# Fitting a minibinder to the aromatic surface of a Bacteroides muris mobilization protein

A lone tryptophan, at the end of a long helix and just ahead of a loop rich in aromatic rings, was the landmark of this site on the mobilization protein from Bacteroides muris. Against it lay a 94-residue minibinder of three helices. Every effect on binding described here came from a model that predicts structures, and neither the complexes nor the outcomes were measured at the bench.

Target sequence: MQADHSRQMAEIERKHRRKIADKETKHKEEISFLKTVIAKAAAWFPYFREMLRIENLCRLIGFDERQTATLVKGKPLEYAGELYSEEHGRKFTTEKAGFQVVKDPTDGTRLVLAIDRKPIAEWFKEQFEKLRQNIRRPIQLQRKSRGMKL

Starting binder: MSKHSKKKKKEKRKKMRKILKKIIKYLRFSIDFYRYFNNNGGDDDFDIEIIADEIKKLIEFLEEIEKELEESDFDIEDKRDELDEMMEEFEELQ

Modelled complex:
Amino acid sequence: MQADHSRQMAEIERKHRRKIADKETKHKEEISFLKTVIAKAAAWFPYFREMLRIENLCRLIGFDERQTATLVKGKPLEYAGELYSEEHGRKFTTEKAGFQVVKDPTDGTRLVLAIDRKPIAEWFKEQFEKLRQNIRRPIQLQRKSRGMKL
Amino acid sequence: MSKHSKKKKKEKRKKMRKILKKIIKYLRFSIDFYRYFNNNGGDDDFDIEIIADEIKKLIEFLEEIEKELEESDFDIEDKRDELDEMMEEFEELQ
Repeated sequence: MQADHSRQMAEIERKHRRKIADKETKHKEEISFLKTVIAKAAAWFPYFREMLRIENLCRLIGFDERQTATLVKGKPLEYAGELYSEEHGRKFTTEKAGFQVVKDPTDGTRLVLAIDRKPIAEWFKEQFEKLRQNIRRPIQLQRKSRGMKL
Repeated sequence: MSKHSKKKKKEKRKKMRKILKKIIKYLRFSIDFYRYFNNNGGDDDFDIEIIADEIKKLIEFLEEIEKELEESDFDIEDKRDELDEMMEEFEELQ
């Protein structure tokens, strides 16, 4: 009586452990499949990760979902209005301008968002410098700056 | 299979379906990007049209898998050989 019960309990435990192991194997196979697809996508499209970065940049600048999708697809977008610069912590305004994602002219492995064919980071720097010049006197300043090498 | 175990499997499959939908979305975006980029001032070294039909086949394959993940008896490893064959066809185009 006890020997038969102990044998039945051992068999139930073996069955349970096998079911758990089978589920873990199946889960690992599913993850491996997804990893294979992602690795091949990144190999086929060298700009795959850059498109994700550009999408985030578009959202931070203030483009809506439809405008962001247009730009990420490489299509031109005409826009007039406010643009937020994270680097300068402020909004700048543009009159009607053409926006497009293009290859970085200094690094062909990178993408940049362009405004009227100018990288938007350069456009922001120019707008910010104009603001600084309007605050300062037109007298020339000492030009030695070590912090502008980035 | 227990009720609790079926719920965990369904939740896992839901997460996997979301990941597949995202991969499919970015594969479509990548085709559109390279088409426009190559035609409108991009680098000429990469011609998306050589591989566009193969990528569309992969997208359709992944869309079928995304739908089949709702089926409790679906085993993604049954699709492994077909995935590997698609990848070999791409490598031959290069």

In the starting model, binder helix 1 followed the target helix past E30, L34 and I38, crossed F45, and reached a patch around M51 and K73. Helices 2 and 3 covered target F33, V37 and the tryptophan, W44. At each step a script made replacements in the incumbent, the best design up to that point. All replacements refer to the binder.

## Step 1: I23→M/L83→V

The pair I23→M/L83→V was predicted to impair binding severely. Binder I23 had rested on target I38, and L83, in helix 3, on target F33 and V37. The variant could not be placed reliably, so its new contacts were unknown. A more flexible methionine and a shorter valine may have loosened the packing along the target helix, but their effects could not be separated. The starting design remained the incumbent.

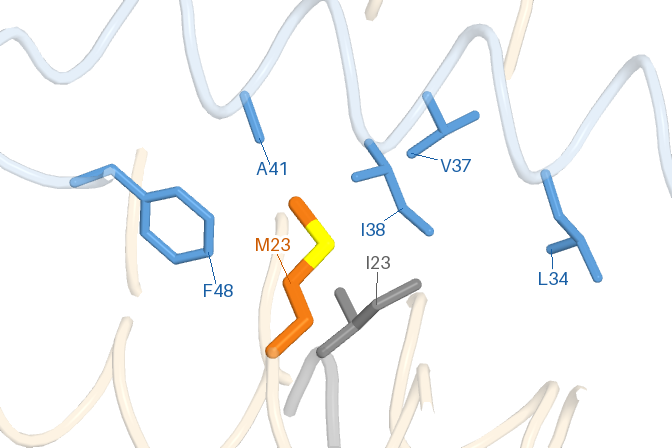
I23→M near target L34, V37, I38 and A41, with the old side chain in gray, the new one in orange and target residues in blue. Throughout, dashed lines are the polar contacts of just the one model drawn; the discussion ignores those that don't recur across predictions.

## Step 2: F37→K/M87→I

With F37→K/M87→I, predicted affinity was essentially unchanged, and the incumbent stayed. Binder F37, in helix 1, had leaned on target V102 and K103, whereas the lysine found no lasting partner. In helix 3, I87 kept the methionine's contacts with target K40 and W44. Elsewhere, binder L58 gained target A41, while binder I55 lost W44. The ring at 37 appeared dispensable, unless the other shifts made up for it.

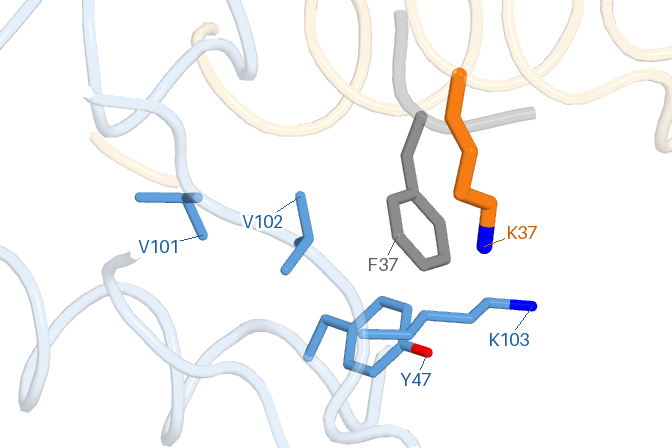
F37→K beside target Y47, V101, V102 and K103.

## Step 3: L20→W/L27→Y/R80→L

The L20→W/L27→Y/R80→L variant was expected to be a much weaker binder and was dropped. In helix 1, L20 had met target L34, and L27 had met A41 and F45. Binder R80 had lain against target F33 and hydrogen-bonded to T36. No dependable complex emerged. Large rings may have crowded spaces that suited leucine, and a leucine side chain at 80 could offer no hydrogen bond.

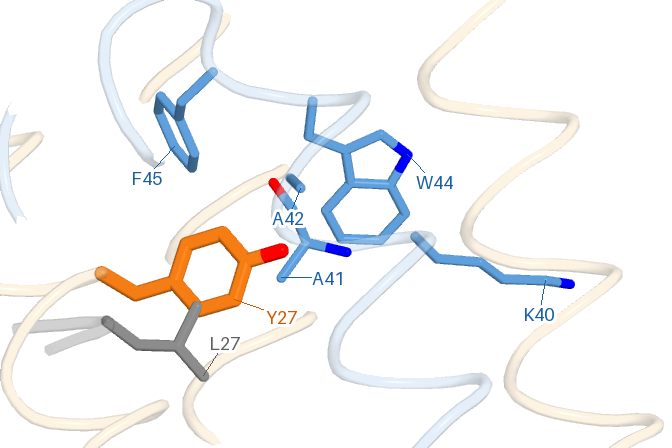
L27→Y shown with target A41, W44 and F45.

## Step 4: I55→Y/F61→L

Making I55→Y/F61→L in helix 2 was expected to reduce affinity, so neither was kept. Binder I55 had touched target W44 and F45, and F61 had paired with target F33. The variant's position was uncertain. Tyrosine may have been too bulky beside the target's rings, or leucine may have covered target F33 less well than another aromatic did.

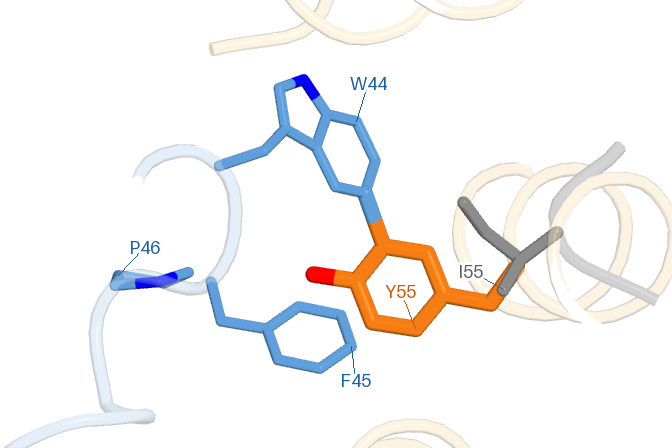
I55→Y next to target W44, F45 and P46.

## Step 5: L58→I/L62→Y/L83→I

Three leucines changed in L58→I/L62→Y/L83→I, which was predicted to impair binding greatly and was discarded. Binder L58 had contacted target W44, L62 had contacted V37, and L83 had spanned target F33 and V37. Without a trustworthy model of the complex, the cause could only be inferred. Isoleucine branches close to the backbone and fits helices less comfortably than leucine, while tyrosine would have needed more room over V37.

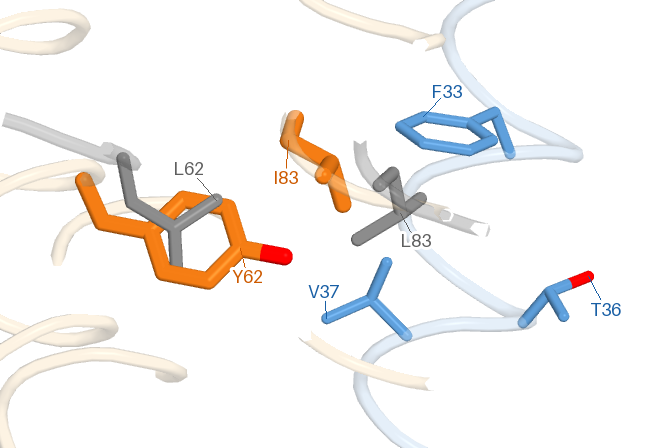
L83→I and L62→Y around target F33, T36 and V37.

## Step 6: F33→L/I55→L/R80→N

F33→L/I55→L/R80→N was expected to give a weaker binder, and the incumbent stood. Binder F33 had reached target M51, K73, G74, V101 and L111. Leucine retained M51 and K73 and added Y47, but gave up the rest. Binder L55 kept target F45 and lost W44, while N80 stayed on target F33 without the hydrogen bond to T36. A new hydrogen bond from binder Y36 to target Q100 evidently did not compensate. Since every replaced position lost something, none could be singled out.

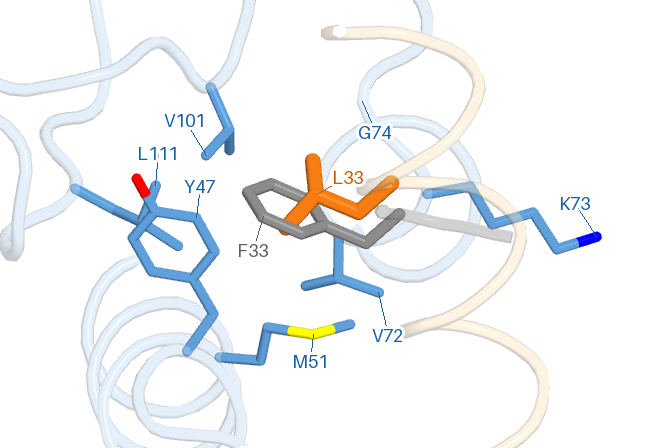
Binder F33→L among target Y47, M51, K73, G74, V101 and L111.

## Step 7: L20→F/L62→Y/F74→W

The aromatic replacements L20→F/L62→Y/F74→W were expected to reduce affinity and were set aside. Binder L20 and L62 had sat on target L34 and V37, respectively, while loop residue F74 had no consistent partner. The prediction did not settle on a binding mode. As in steps 3 and 5, a ring had replaced a leucine facing the target helix, suggesting limited room there.

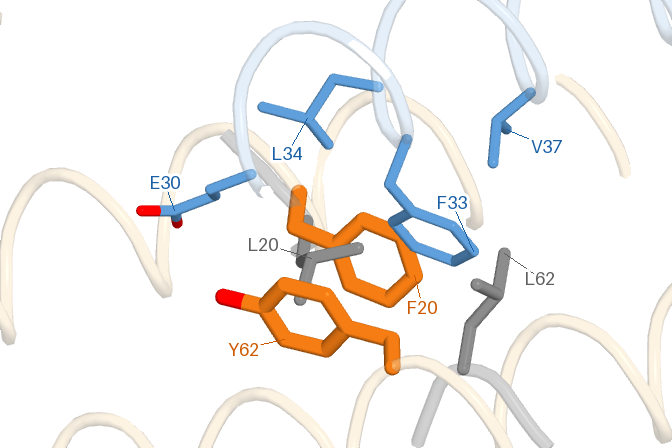
L20→F and L62→Y along target E30, F33, L34 and V37.

## Step 8: I31→T/I55→M/L83→V

A far weaker binder was expected from I31→T/I55→M/L83→V, and it was not retained. Binder I31 and I55 had both touched target F45, with I55 also on W44, and L83 had covered target F33 and V37. New contacts could not be assigned. Threonine would have put a hydroxyl beside a nonpolar ring, and valine at 83, also present in step 1, may have been too short.

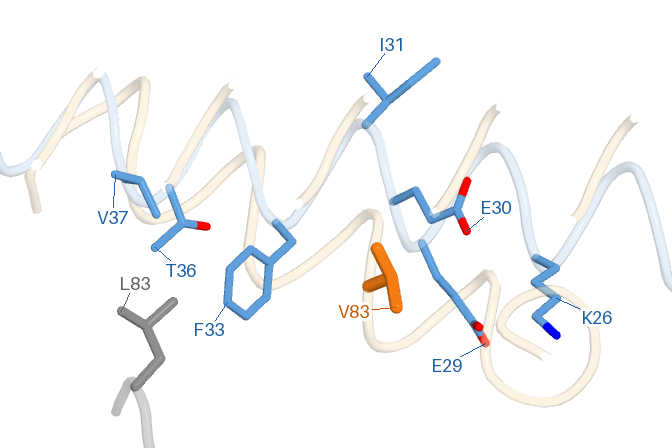
L83→V, with the variant superimposed on the incumbent's pose, near target F33, T36 and V37.

## Step 9: Y26→W/F33→W/Y34→F

Exchanging helix 1 rings through Y26→W/F33→W/Y34→F was predicted to impair binding, leaving the incumbent in place. Binder Y26 had lain on target F48 and L52 and hydrogen-bonded to E55. Binder F33 had occupied the patch around M51, and Y34 had hydrogen-bonded to the backbone of target Y47. The variant had no reliable placement. Removal of the tyrosine hydroxyls and the bulk of the indoles were both plausible causes.

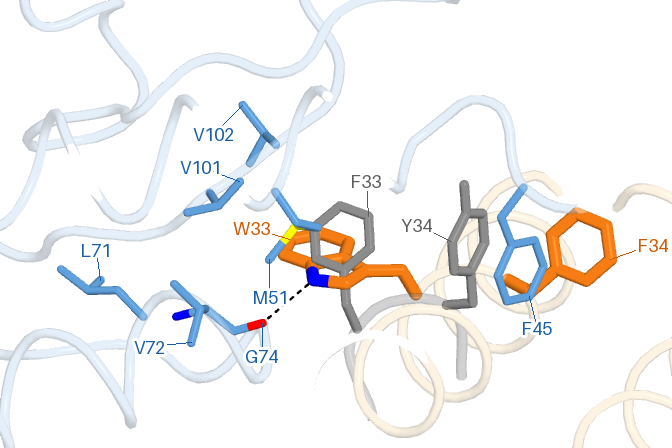
Binder F33→W and Y34→F with target F45, M51, V72, G74 and V101.

## Step 10: I31→L/D75→Q

I31→L/D75→Q was expected to reduce affinity and was not carried forward. Binder I31 had contacted target F45, and loop residue D75 had touched target K26 while lying near the like-charged E29. Glutamine should have eased that repulsion, though perhaps at the cost of attraction to K26. With the complex poorly defined, the contacts did not explain the result.

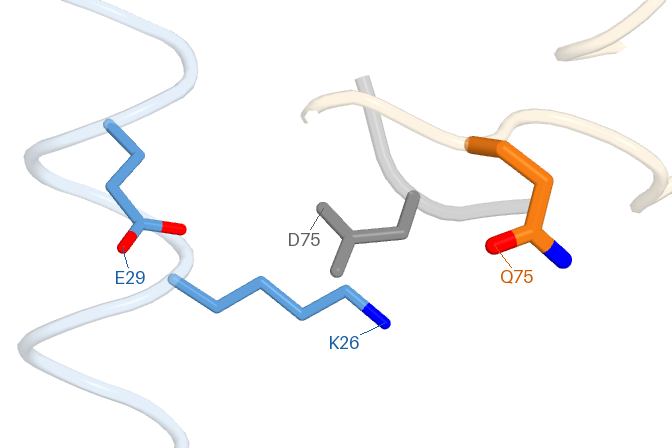
D75→Q near target K26 and E29, with the variant overlaid on the incumbent's pose.

## Step 11: Y26→H/I65→H

Introducing histidines with Y26→H/I65→H was predicted to impair binding sharply, and the starting design held. Binder Y26 had combined packing on target F48 and L52 with a hydrogen bond to E55, and I65, in helix 2, had helped cover target F33. No convincing arrangement was found for the variant. A small polar ring probably made a poor substitute at one or both of these hydrophobic surfaces.

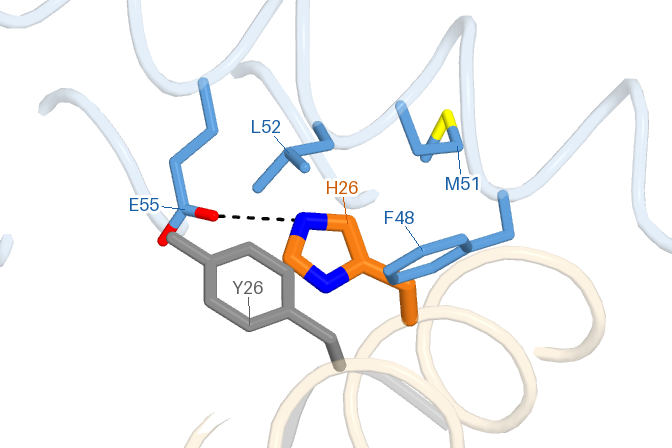
Y26→H beside target F48, M51, L52 and E55.

## Step 12: K8→L/E54→Q

K8→L/E54→Q was expected to enhance affinity greatly, and the variant became the incumbent. Neither original residue had made a persistent target contact, and L8 still made none. In helix 2, however, Q54 now hydrogen-bonded to target W44 and lay against F45. A neutral amide is easier to bury beside aromatic rings than a carboxylate, which offered a plausible explanation, although the two replacements were never tested apart.

The wider interface also shifted. Binder M16 gained target I31 and binder L27 gained F48, while the salt bridge from binder R13 to target E30 disappeared, as did the contacts of binder S30 and Y34 with F45.

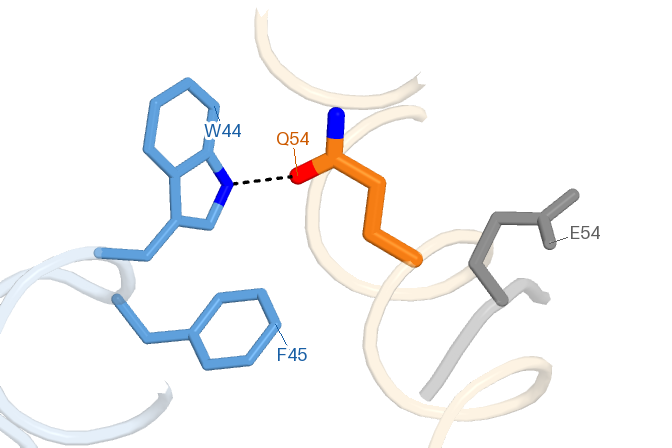
E54→Q alongside target W44 and F45.

## Step 13: F33→A/F74→L

Against the new incumbent, F33→A/F74→L was predicted to leave binding about the same, and it was not adopted. Alanine at binder position 33 kept target Y47 and M51 but lost K73, G74 and L111, including a backbone hydrogen bond with K73. Binder F74, which by now rested on target E30 and F33, became a leucine that only grazed E30.

The return of binder R13's salt bridge and of Y34's hydrogen bond to the target Y47 backbone may have offset these losses. For all its contacts, the ring at 33 seemed inessential, a reason not to blame step 6 on its removal alone.

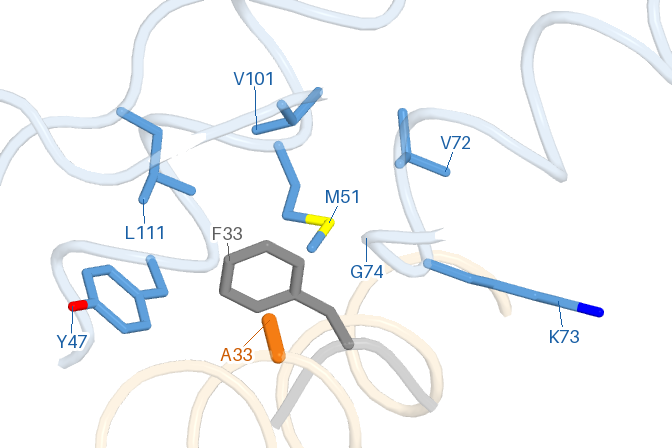
Binder F33→A amid target Y47, M51, K73, G74 and L111.

## Step 14: F33→Y/F46→D/F61→V

The design carrying F33→Y/F46→D/F61→V was expected to be a much weaker binder and was rejected. Binder F33 had sat by target M51 and K73, loop residue F46 on target P46, and F61 on target F33. The new geometry was too uncertain to read. An added hydroxyl at 33, a charge against the proline, or reduced cover of target F33 could each have contributed.

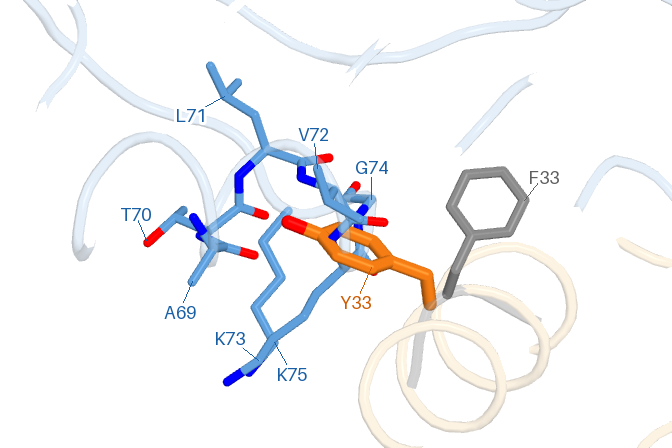
Binder F33→Y, with the variant placed on the incumbent's pose, beside target A69 through K75.

## Step 15: K12→H/Y34→H/F37→W

Together, K12→H/Y34→H/F37→W in helix 1 were predicted to improve binding, and all three entered the incumbent. Binder K12 had touched only target H27, whereas histidine also reached target I31 and hydrogen-bonded to E30. An imidazole, able both to pack and to hydrogen-bond, plausibly suited this mixed surface.

Binder H34 preserved the contacts that tyrosine had by then, lying on target P46 and hydrogen-bonding to its backbone, and W37 stayed on target K103. Elsewhere, binder K15 gained target I31, while binder D43 lost a salt bridge to K103. Of the replaced positions, 12 changed most visibly, but its share of the gain was not isolated.

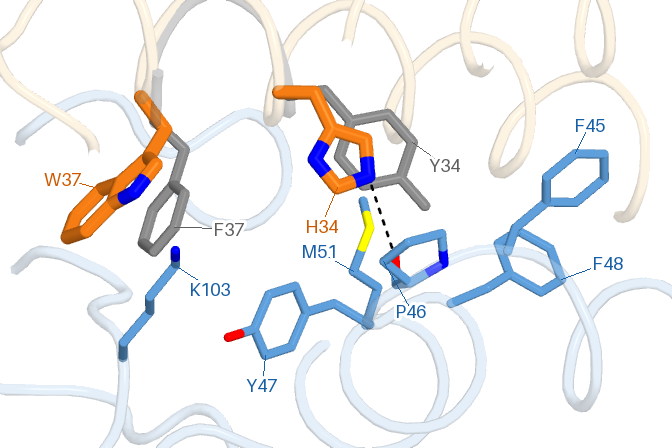
Y34→H and F37→W with target F45, P46, Y47 and K103.

## Step 16: F61→Q/Q94→K

F61→Q/Q94→K was expected to reduce affinity steeply, so the incumbent was kept. Glutamine at 61 lost the phenylalanine's hold on target F33 and found no stable alternative. At the binder's C terminus, K94 retained target W44 and added a hydrogen bond to the backbone of A43. Binder K25 gained a salt bridge to target E55 but approached the like-charged R59, and binder D44 lost its bridge to K103. Lost aromatic packing at 61 was a likely cause, consistent with steps 4 and 14, though never tested alone.

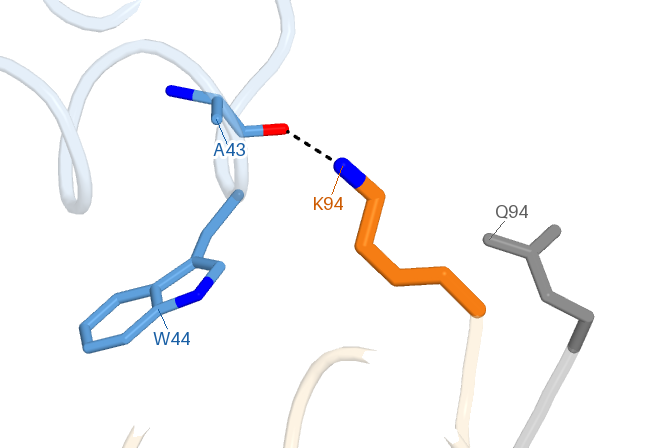
Q94→K next to target A43 and W44.

## The resulting design

The best design came from step 15 and carried K8→L/K12→H/Y34→H/F37→W/E54→Q. It was expected to be a far stronger binder than the start, and its interface was modelled with confidence.

Final binder: MSKHSKKLKKEHRKKMRKILKKIIKYLRFSIDFHRYWNNNGGDDDFDIEIIADQIKKLIEFLEEIEKELEESDFDIEDKRDELDEMMEEFEELQ

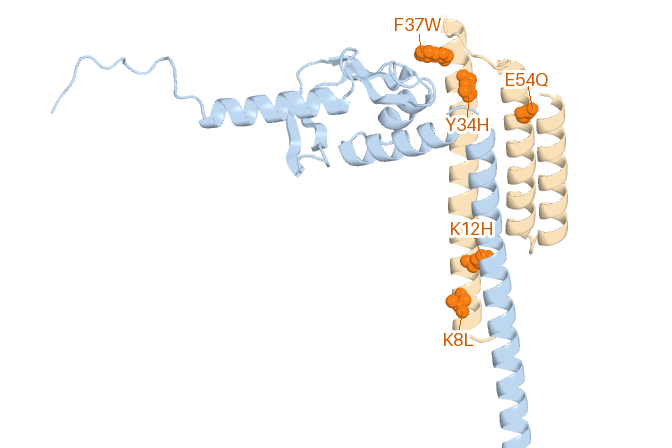
The whole final complex, with the target in pale blue, the binder in pale orange and side chains that differ from the start as orange spheres.

## What this target wants

The predictions favored a long hydrophobic interface with a few well-placed polar groups, although each positional preference was inferred from grouped replacements. Along the target helix, they favored medium-sized aliphatic side chains: binder L20 on L34, I23 on I38, L58 and L62 on V37, and L83 on target F33, which also appeared to want the ring of binder F61. Target W44 and F45 were surrounded by binder L27, I55, M87 and F90, with a neutral, hydrogen-bonding glutamine at 54. Tyrosine at 26 suited target F48, L52 and E55, and histidine at 12 suited the partly polar surface at target H27, E30 and I31.

Binder positions 33, 37 and 87 accepted alanine, lysine and isoleucine, respectively, with little predicted change in the combinations tried. The predictions disfavored combinations that put rings at 20, 27, 55 or 62, placed valine or isoleucine at 83, or replaced binder Y26, I31 or F61.